The target is a bacterial DUF1841 family protein.

Target sequence: MIDCYDPEIAPDPEEWLALDEGSRIEQVERFHRNARIPLPKSARHMHAVIHSIVENQLAMEDQEIVRAVLQRLILEGLTRHDAVHAIGSVLTEHIYDCLHGDSHLPDWTAPYYAELQQLTAEKWRHNH

Starting minibinder sequence: MTKEERLEALLAFLRNGFELDDERIKILKRLAKESGQTFQEYIEEQVIAFDPPVRAEKIKRKKQ

Modelled complex:
């Protein structure tokens, strides 16, 4: 049973997915608030949404590619929390491209997976 | 694509790709309204803010 989410400790997949979507997002928001992560008030909800989507993928049985990328980033020196955010940044690029007409492909997963496989801790640290 | 078509593509992605339910989408629309923004403007700002300084620079280069 998940009663205190910590991004450095992978939640049990079955327990995580048994939570409703609102509860998952609230757990992530609570963590960022309690850890005093500096986020504008207007950004807290959507930031938690993106973060929680990555955790959902990590918990899903058929998303081994995403889990493998996470583990590689951790081996390259990122904390688990930073690795989750690095994966999330790839998701947000797709949203941005949809907003600007650069991508409207119904199968977003293939380019998403390809971009994840190019992601490295060095690139992420350099950009941050 | 028209502006309306981009909005529908964004909503479809949020619902099907992110699996957000209608209540989450209503909350995001409410936050956009409270910020004085359209839904698309609000979402764009949020995705820029997710990976802040480097993402903002990439977007400036695309707009050039």
């Amino acid at each position: 049973m998940i009663d205190c989410y910590d991004p450095e400790i992978a939640p049990d997949p079955e327990e995580w997915l048994a939570l409703d979507e609102g509860s998952r997002i609230e757990q992530v928001e609570r963590f960022h608030r309690n850890a005093r992560i500096p986020l504008p008030k207007s950004a807290r909800h959507m930031h938690a949404v993106i973060h929680s989507i990555v955790e959902n993928q990590l918990a899903m049985e058929d998303q081994e590619i995403v889990r493998a990328v996470l583990q590689r980033l951790i081996l390259e020196g990122l904390t688990r929390h930073d690795a989750v955010h690095a994966i999330g940044s790839v998701l947000t690029e797709h949203i941005y491209d949809c907003l600007h007409g650069d991508s409207h492909l119904p199968d977003w997963t293939a380019p998403y997976y390809a971009e994840l496989q190019q992601l490295t801790a060095e690139k992420w640290r350099h950009n941050h | 694509m028209t502006k309306e078509e981009r909005l529908e593509a964004l909503l479809a992605f949020l619902r099907n790709g992110f699996e957000l339910d209608d209540e989450r989408i209503k909350i995001l629309k409410r936050l956009a309204k409270e910020s004085g923004q359209t839904f698309q403007e609000y979402i764009e700002e949020q995705v820029i803010a997710f990976d802040p300084p480097v993402r903002a620079e990439k977007i400036k280069r695309k707009k050039q």

All structures and binding effects described here are computed predictions, and none has been measured.

The first trial makes the edit V47Q in helix 3 of the binder, where valine rests against the target's T92, I95 and Y96. The calculation strongly disfavors it, and the starting design remains the current lead. The variant cannot be placed reliably on the target, so its contacts are unknown. A longer, polar amide is probably a poor substitute for compact valine on this largely nonpolar surface.

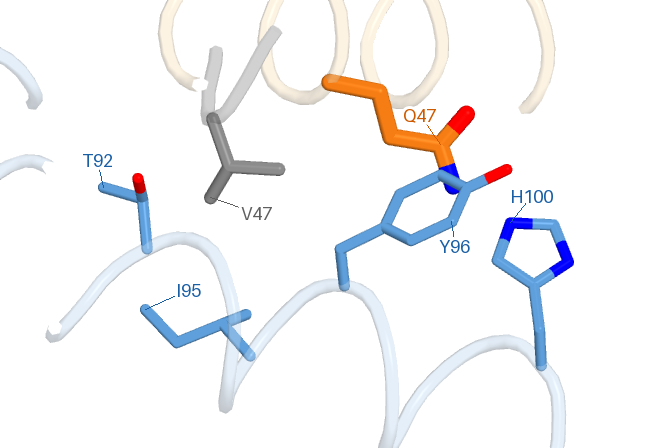
V47Q, overlaid on the earlier pose, with the old side chain in gray, the new one in orange and target residues T92, I95, Y96 and H100 in blue. Each close-up shows one of several predicted models, with close polar atoms joined by dashes; some don't hold up in repeat predictions, and the text doesn't count them.

In helix 4, K58A replaces a lysine that lies against the target's E93 and forms a salt bridge with it. The calculation shows no real preference, and lysine stays. Alanine only grazes E93, and the binder's R55 loses its hydrogen bonds to target T92 and the S89 backbone. The salt bridge seems to contribute little, as is common where water competes for both charges.

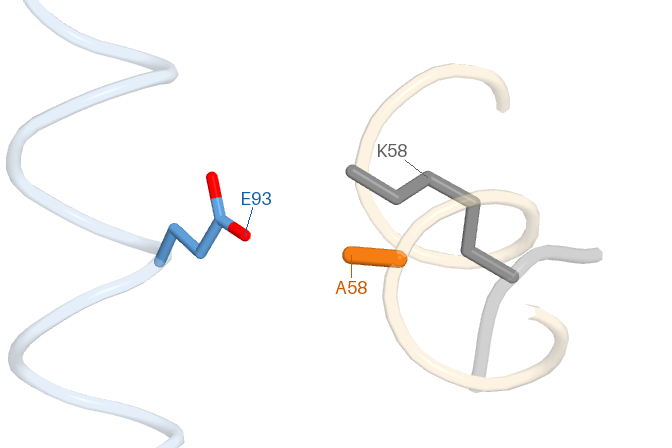
K58A beside target E93, with the old binder laid onto the new pose.

F13V changes a helix 1 phenylalanine whose ring meets H94, I95 and W108 of the target. The variant comes out level with the current lead and is not retained. Valine makes only faint contact with target H94 and C98, but binder F18 now reaches target W108, and binder I48 reaches target Y96. These gains may compensate for the missing ring.

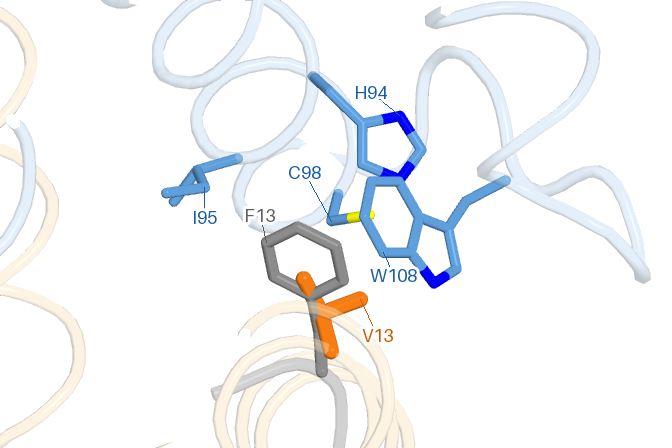
F13V with target residues H94, I95, C98 and W108.

Earlier in the same helix, R6S removes an arginine that leans on the target's H100 and G101. This edit is neither favored nor disfavored, so arginine is kept. Serine forms a hydrogen bond to the backbone of target L99, which suggests that one modest interaction has been exchanged for another.

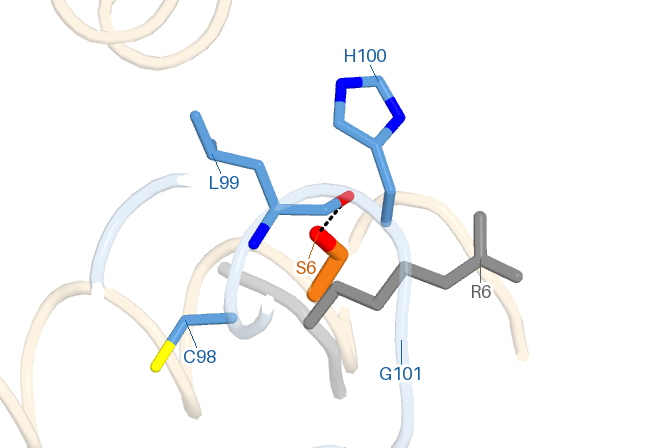
R6S near target residues C98, L99, H100 and G101.

The edit E44N falls in helix 3, where glutamate lies along the target's Y96 and L99 and hydrogen bonds to its H100. It is disfavored by a wide margin and is dropped. No dependable bound arrangement emerges, so contacts cannot explain the result. Asparagine is shorter and uncharged, but this trial cannot separate the cost of losing glutamate from that of introducing asparagine.

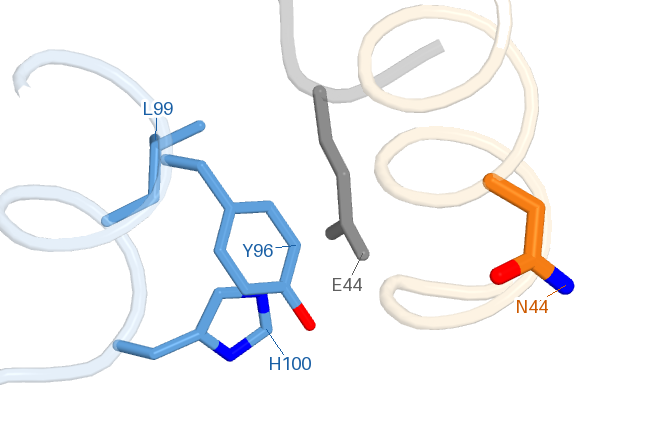
E44N, overlaid on the earlier pose, with target residues Y96, L99 and H100.

F13A returns to the helix 1 ring that contacts target H94, I95 and W108, cutting it back to a methyl group. The calculation heavily disfavors the change, and the starting design still leads. The variant's placement is too uncertain to assign contacts. Since valine is tolerated here, a reasonable inference is that the position needs some minimum of nonpolar bulk, which alanine does not supply.

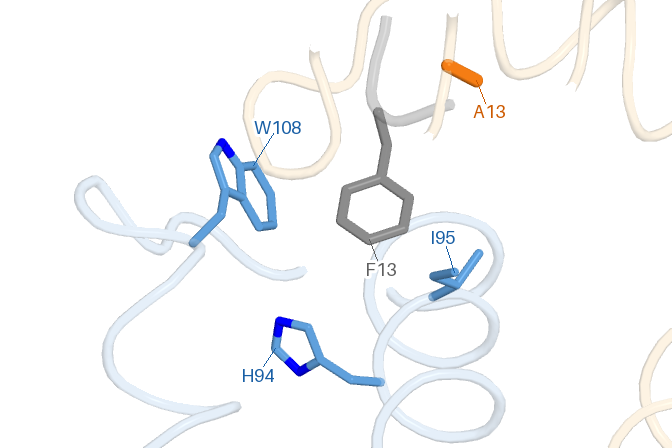
F13A with target residues H94, I95 and W108.

Also in helix 1, F18L alters a phenylalanine set against the target's I53, L91 and I95. The edit is favored by the calculation, and this variant becomes the current lead. Leucine keeps the contacts with I53 and I95 but not L91. Elsewhere, binder M1 and L10 gain contact with target G101 and C98, respectively, while binder D51 and R55 lose some packing. A smaller aliphatic side chain may fit this hydrophobic patch more comfortably and let helix 1 settle against the target.

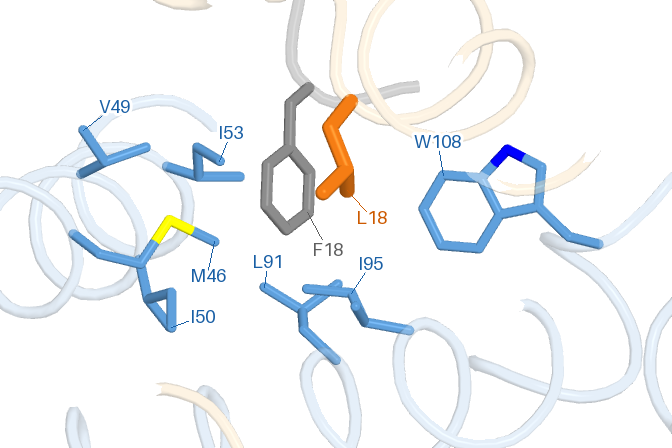
F18L among target residues including I53, L91, I95 and W108.

D51A lies in the loop between helices 3 and 4, where the aspartate of the current lead only brushes target H85 and S89. The prediction is essentially unchanged, and the edit is set aside. Alanine has no persistent partner on the target. Binder I43 gains contact with target L99, while binder L10 loses target C98. In this design the carboxylate appears to contribute little.

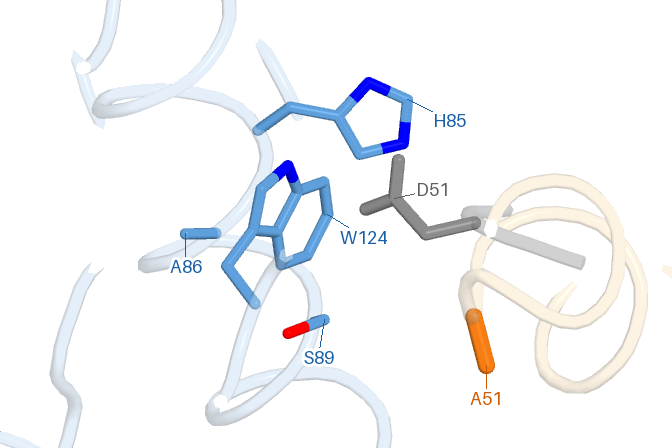
D51A with target residues H85, A86, S89 and W124.

In the loop after helix 1, D21S replaces an aspartate whose backbone hydrogen bonds to the target's E21, an arrangement that brings their negative charges close together. The calculation favors serine, which is carried forward with F18L. The backbone bond survives, and serine adds its own hydrogen bond to that glutamate. Binder R24 now forms a salt bridge with target E21 and touches target H45, and binder P53 meets target N127. The likely benefit is that charge repulsion gives way to complementary polar interactions.

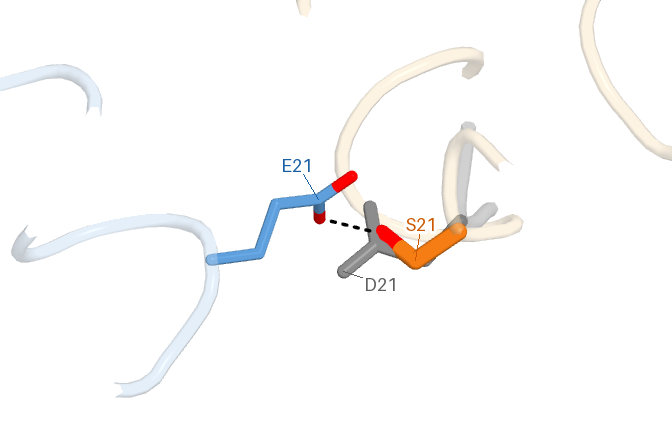
The binder edit D21S beside the target's E21.

E19G removes another acidic side chain from the same loop, one in only glancing contact with target E21 and M60. The calculation is indifferent, and the current lead stands. Glycine retains a marginal contact with E21 alone. Removing negative charge from this loop therefore seems to offer no general benefit, and its exact location probably matters.

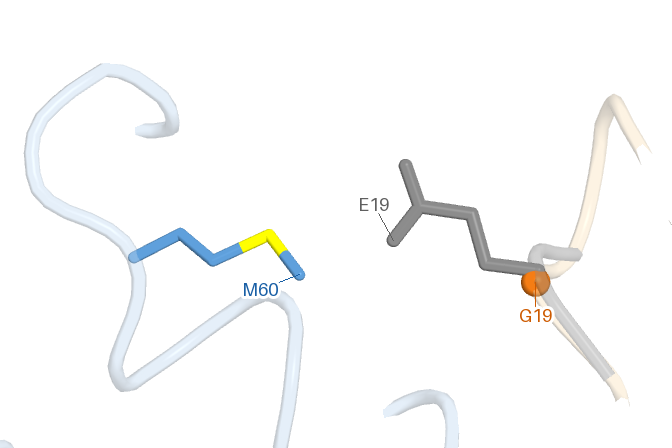
E19G with target residue M60.

A9L enlarges a helix 1 alanine that scarcely reaches the target's C98, S103 and L105. Neither version is clearly favored, so alanine remains. Leucine does settle against target G101 and S103, but these loop residues offer little hydrophobic surface, which may be why the added contact brings no predicted gain.

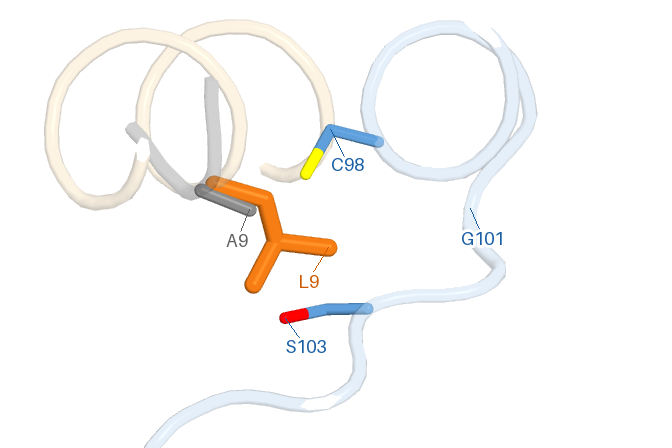
A9L near target residues C98, G101 and S103.

E44A shortens the helix 3 glutamate, which in the current lead rests on target Y96 and L99. The outcome is about even, and the edit is not taken up. Alanine keeps only a light touch on L99, while binder D51 gains a hydrogen bond to target S89. Glutamate thus appears dispensable, at least in this background. The penalty for E44N may instead reflect asparagine itself, which suits helices much less well than alanine, although the two edits are made on different leads.

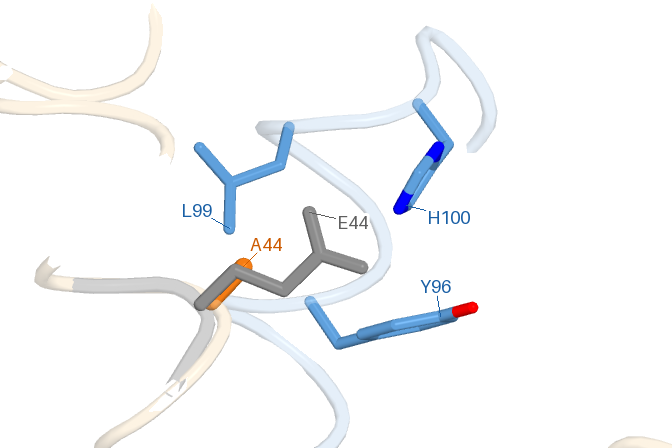
E44A with target residues Y96, L99 and H100.

In helix 4, K58R exchanges the lysine lying against target E93 for another positively charged residue. The calculation rates the two alike, and lysine is retained. Arginine forms a salt bridge with E93, while binder P53 loses contact with target N127. As with K58A, ion pairing at this position seems to count for little.

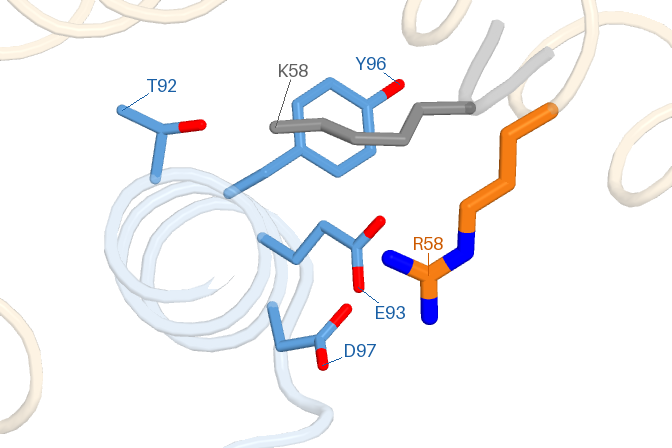
K58R with target residues T92, E93, Y96 and D97.

K58T puts a short, neutral side chain in place of the same lysine beside target E93. No appreciable preference results, and the current lead is unchanged. Threonine hardly reaches E93, binder F50 loses its backbone hydrogen bond to target H85, and binder P53 again parts from target N127. Tolerance of alanine, arginine and threonine suggests that position 58 requires neither length nor charge.

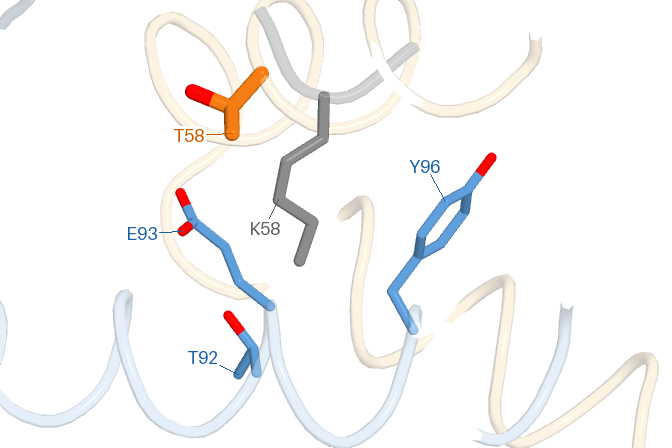
K58T with target residues T92, E93 and Y96.

Near the start of helix 4, P53S replaces a proline that sits against the target's N127 and H128. Serine is favored and joins F18L/D21S in the current lead. It keeps the contact with N127, while binder L18 reaches target L91, binder V54 meets target Y96, and binder D51 hydrogen bonds to target S89. Some packing by binder F13, I43 and D51 is lost. Releasing proline's backbone constraint may allow a better seating, but the changes are too scattered to establish a cause.

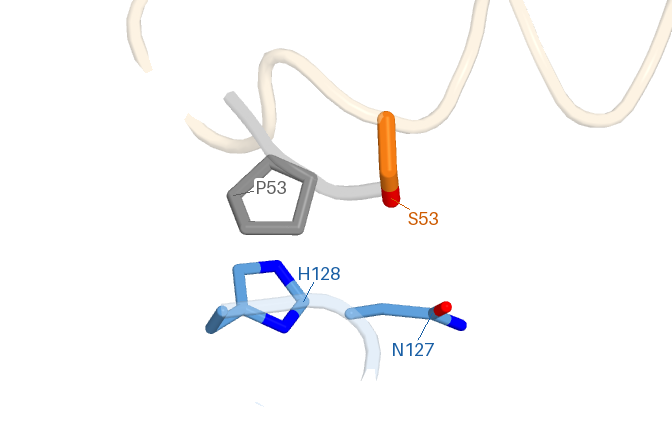
P53S beside target residues N127 and H128.

R55M changes a helix 4 arginine whose packing partner in the current lead is target Y96. The calculation favors this edit, and it is carried forward. Methionine lies across the target's T92, E93 and Y96. Binder L10 and E44 gain contact with target L99 and Y96, respectively, binder V54 leaves Y96, and the hydrogen bond from binder D51 moves from target S89 to H85. A flexible, nonpolar side chain can probably cover this helical face without the cost of partly burying a charge.

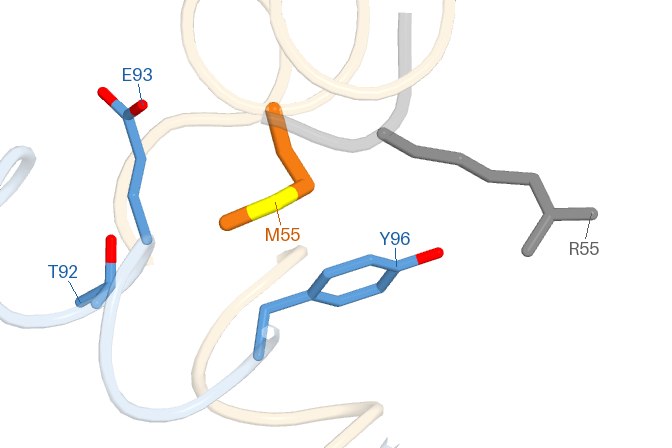
R55M with target residues T92, E93 and Y96.

F13I substitutes a branched aliphatic side chain for the helix 1 phenylalanine, which now contacts target H94, I95, C98 and W108. The edit is disfavored by the calculation, so phenylalanine stays. Isoleucine holds C98 and W108 but gives up H94 and I95. Binder R6, L10 and L18 also lose contacts, although binder Q46 and I48 gain some. Size alone cannot explain this, because the smaller valine is tolerated in the starting design. That design still has F18, and the ring at position 13 may matter more once its neighbor is leucine.

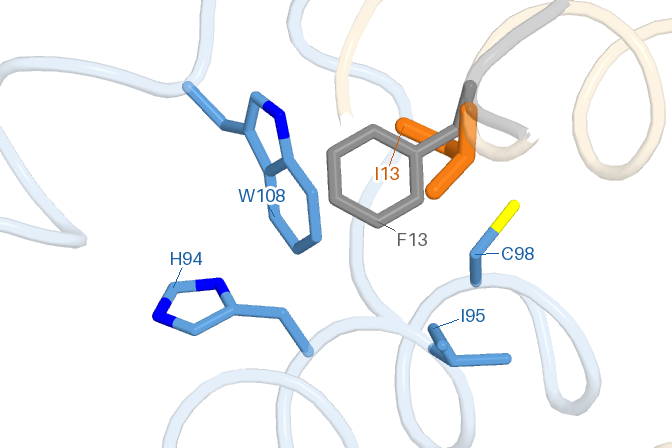
F13I with target residues H94, I95, C98 and W108.

The best design overall is F18L/D21S/P53S/R55M. The calculation strongly favors it over the start, and its interface is predicted with confidence.

Final sequence: MTKEERLEALLAFLRNGLELSDERIKILKRLAKESGQTFQEYIEEQVIAFDPSVMAEKIKRKKQ

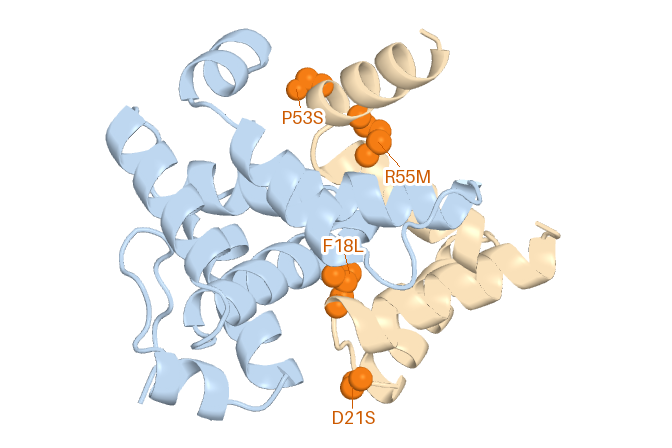
The final complex, with the target in pale blue, the binder in pale orange and the side chains that differ from the start as orange spheres.

The predictions favor a binder that covers the target's helices with well-fitted nonpolar side chains. These include phenylalanine at position 13 against target H94, I95, C98 and W108, leucine at 18 against target I53 and I95, valine at 47 against target T92, I95 and Y96, and methionine at 55 across target T92, E93 and Y96. Binder F50 also lies in a broad site that includes target H47, I50, H85 and S89, although no trial tests it.

Around this core, the predictions favor small polar residues: serine at 21, which partners target E21 together with binder R24, and serine at 53, which in the final model hydrogen bonds to target H128 and the N127 backbone. The edits tried at binder positions 6, 9, 19, 51 and 58 make little difference, so an extra contact or salt bridge does not by itself improve predicted binding. The choices to avoid, on these calculations, are an acidic side chain at 21, a polar amide at 47, asparagine at 44 and alanine at 13, along with isoleucine at 13 in the final background.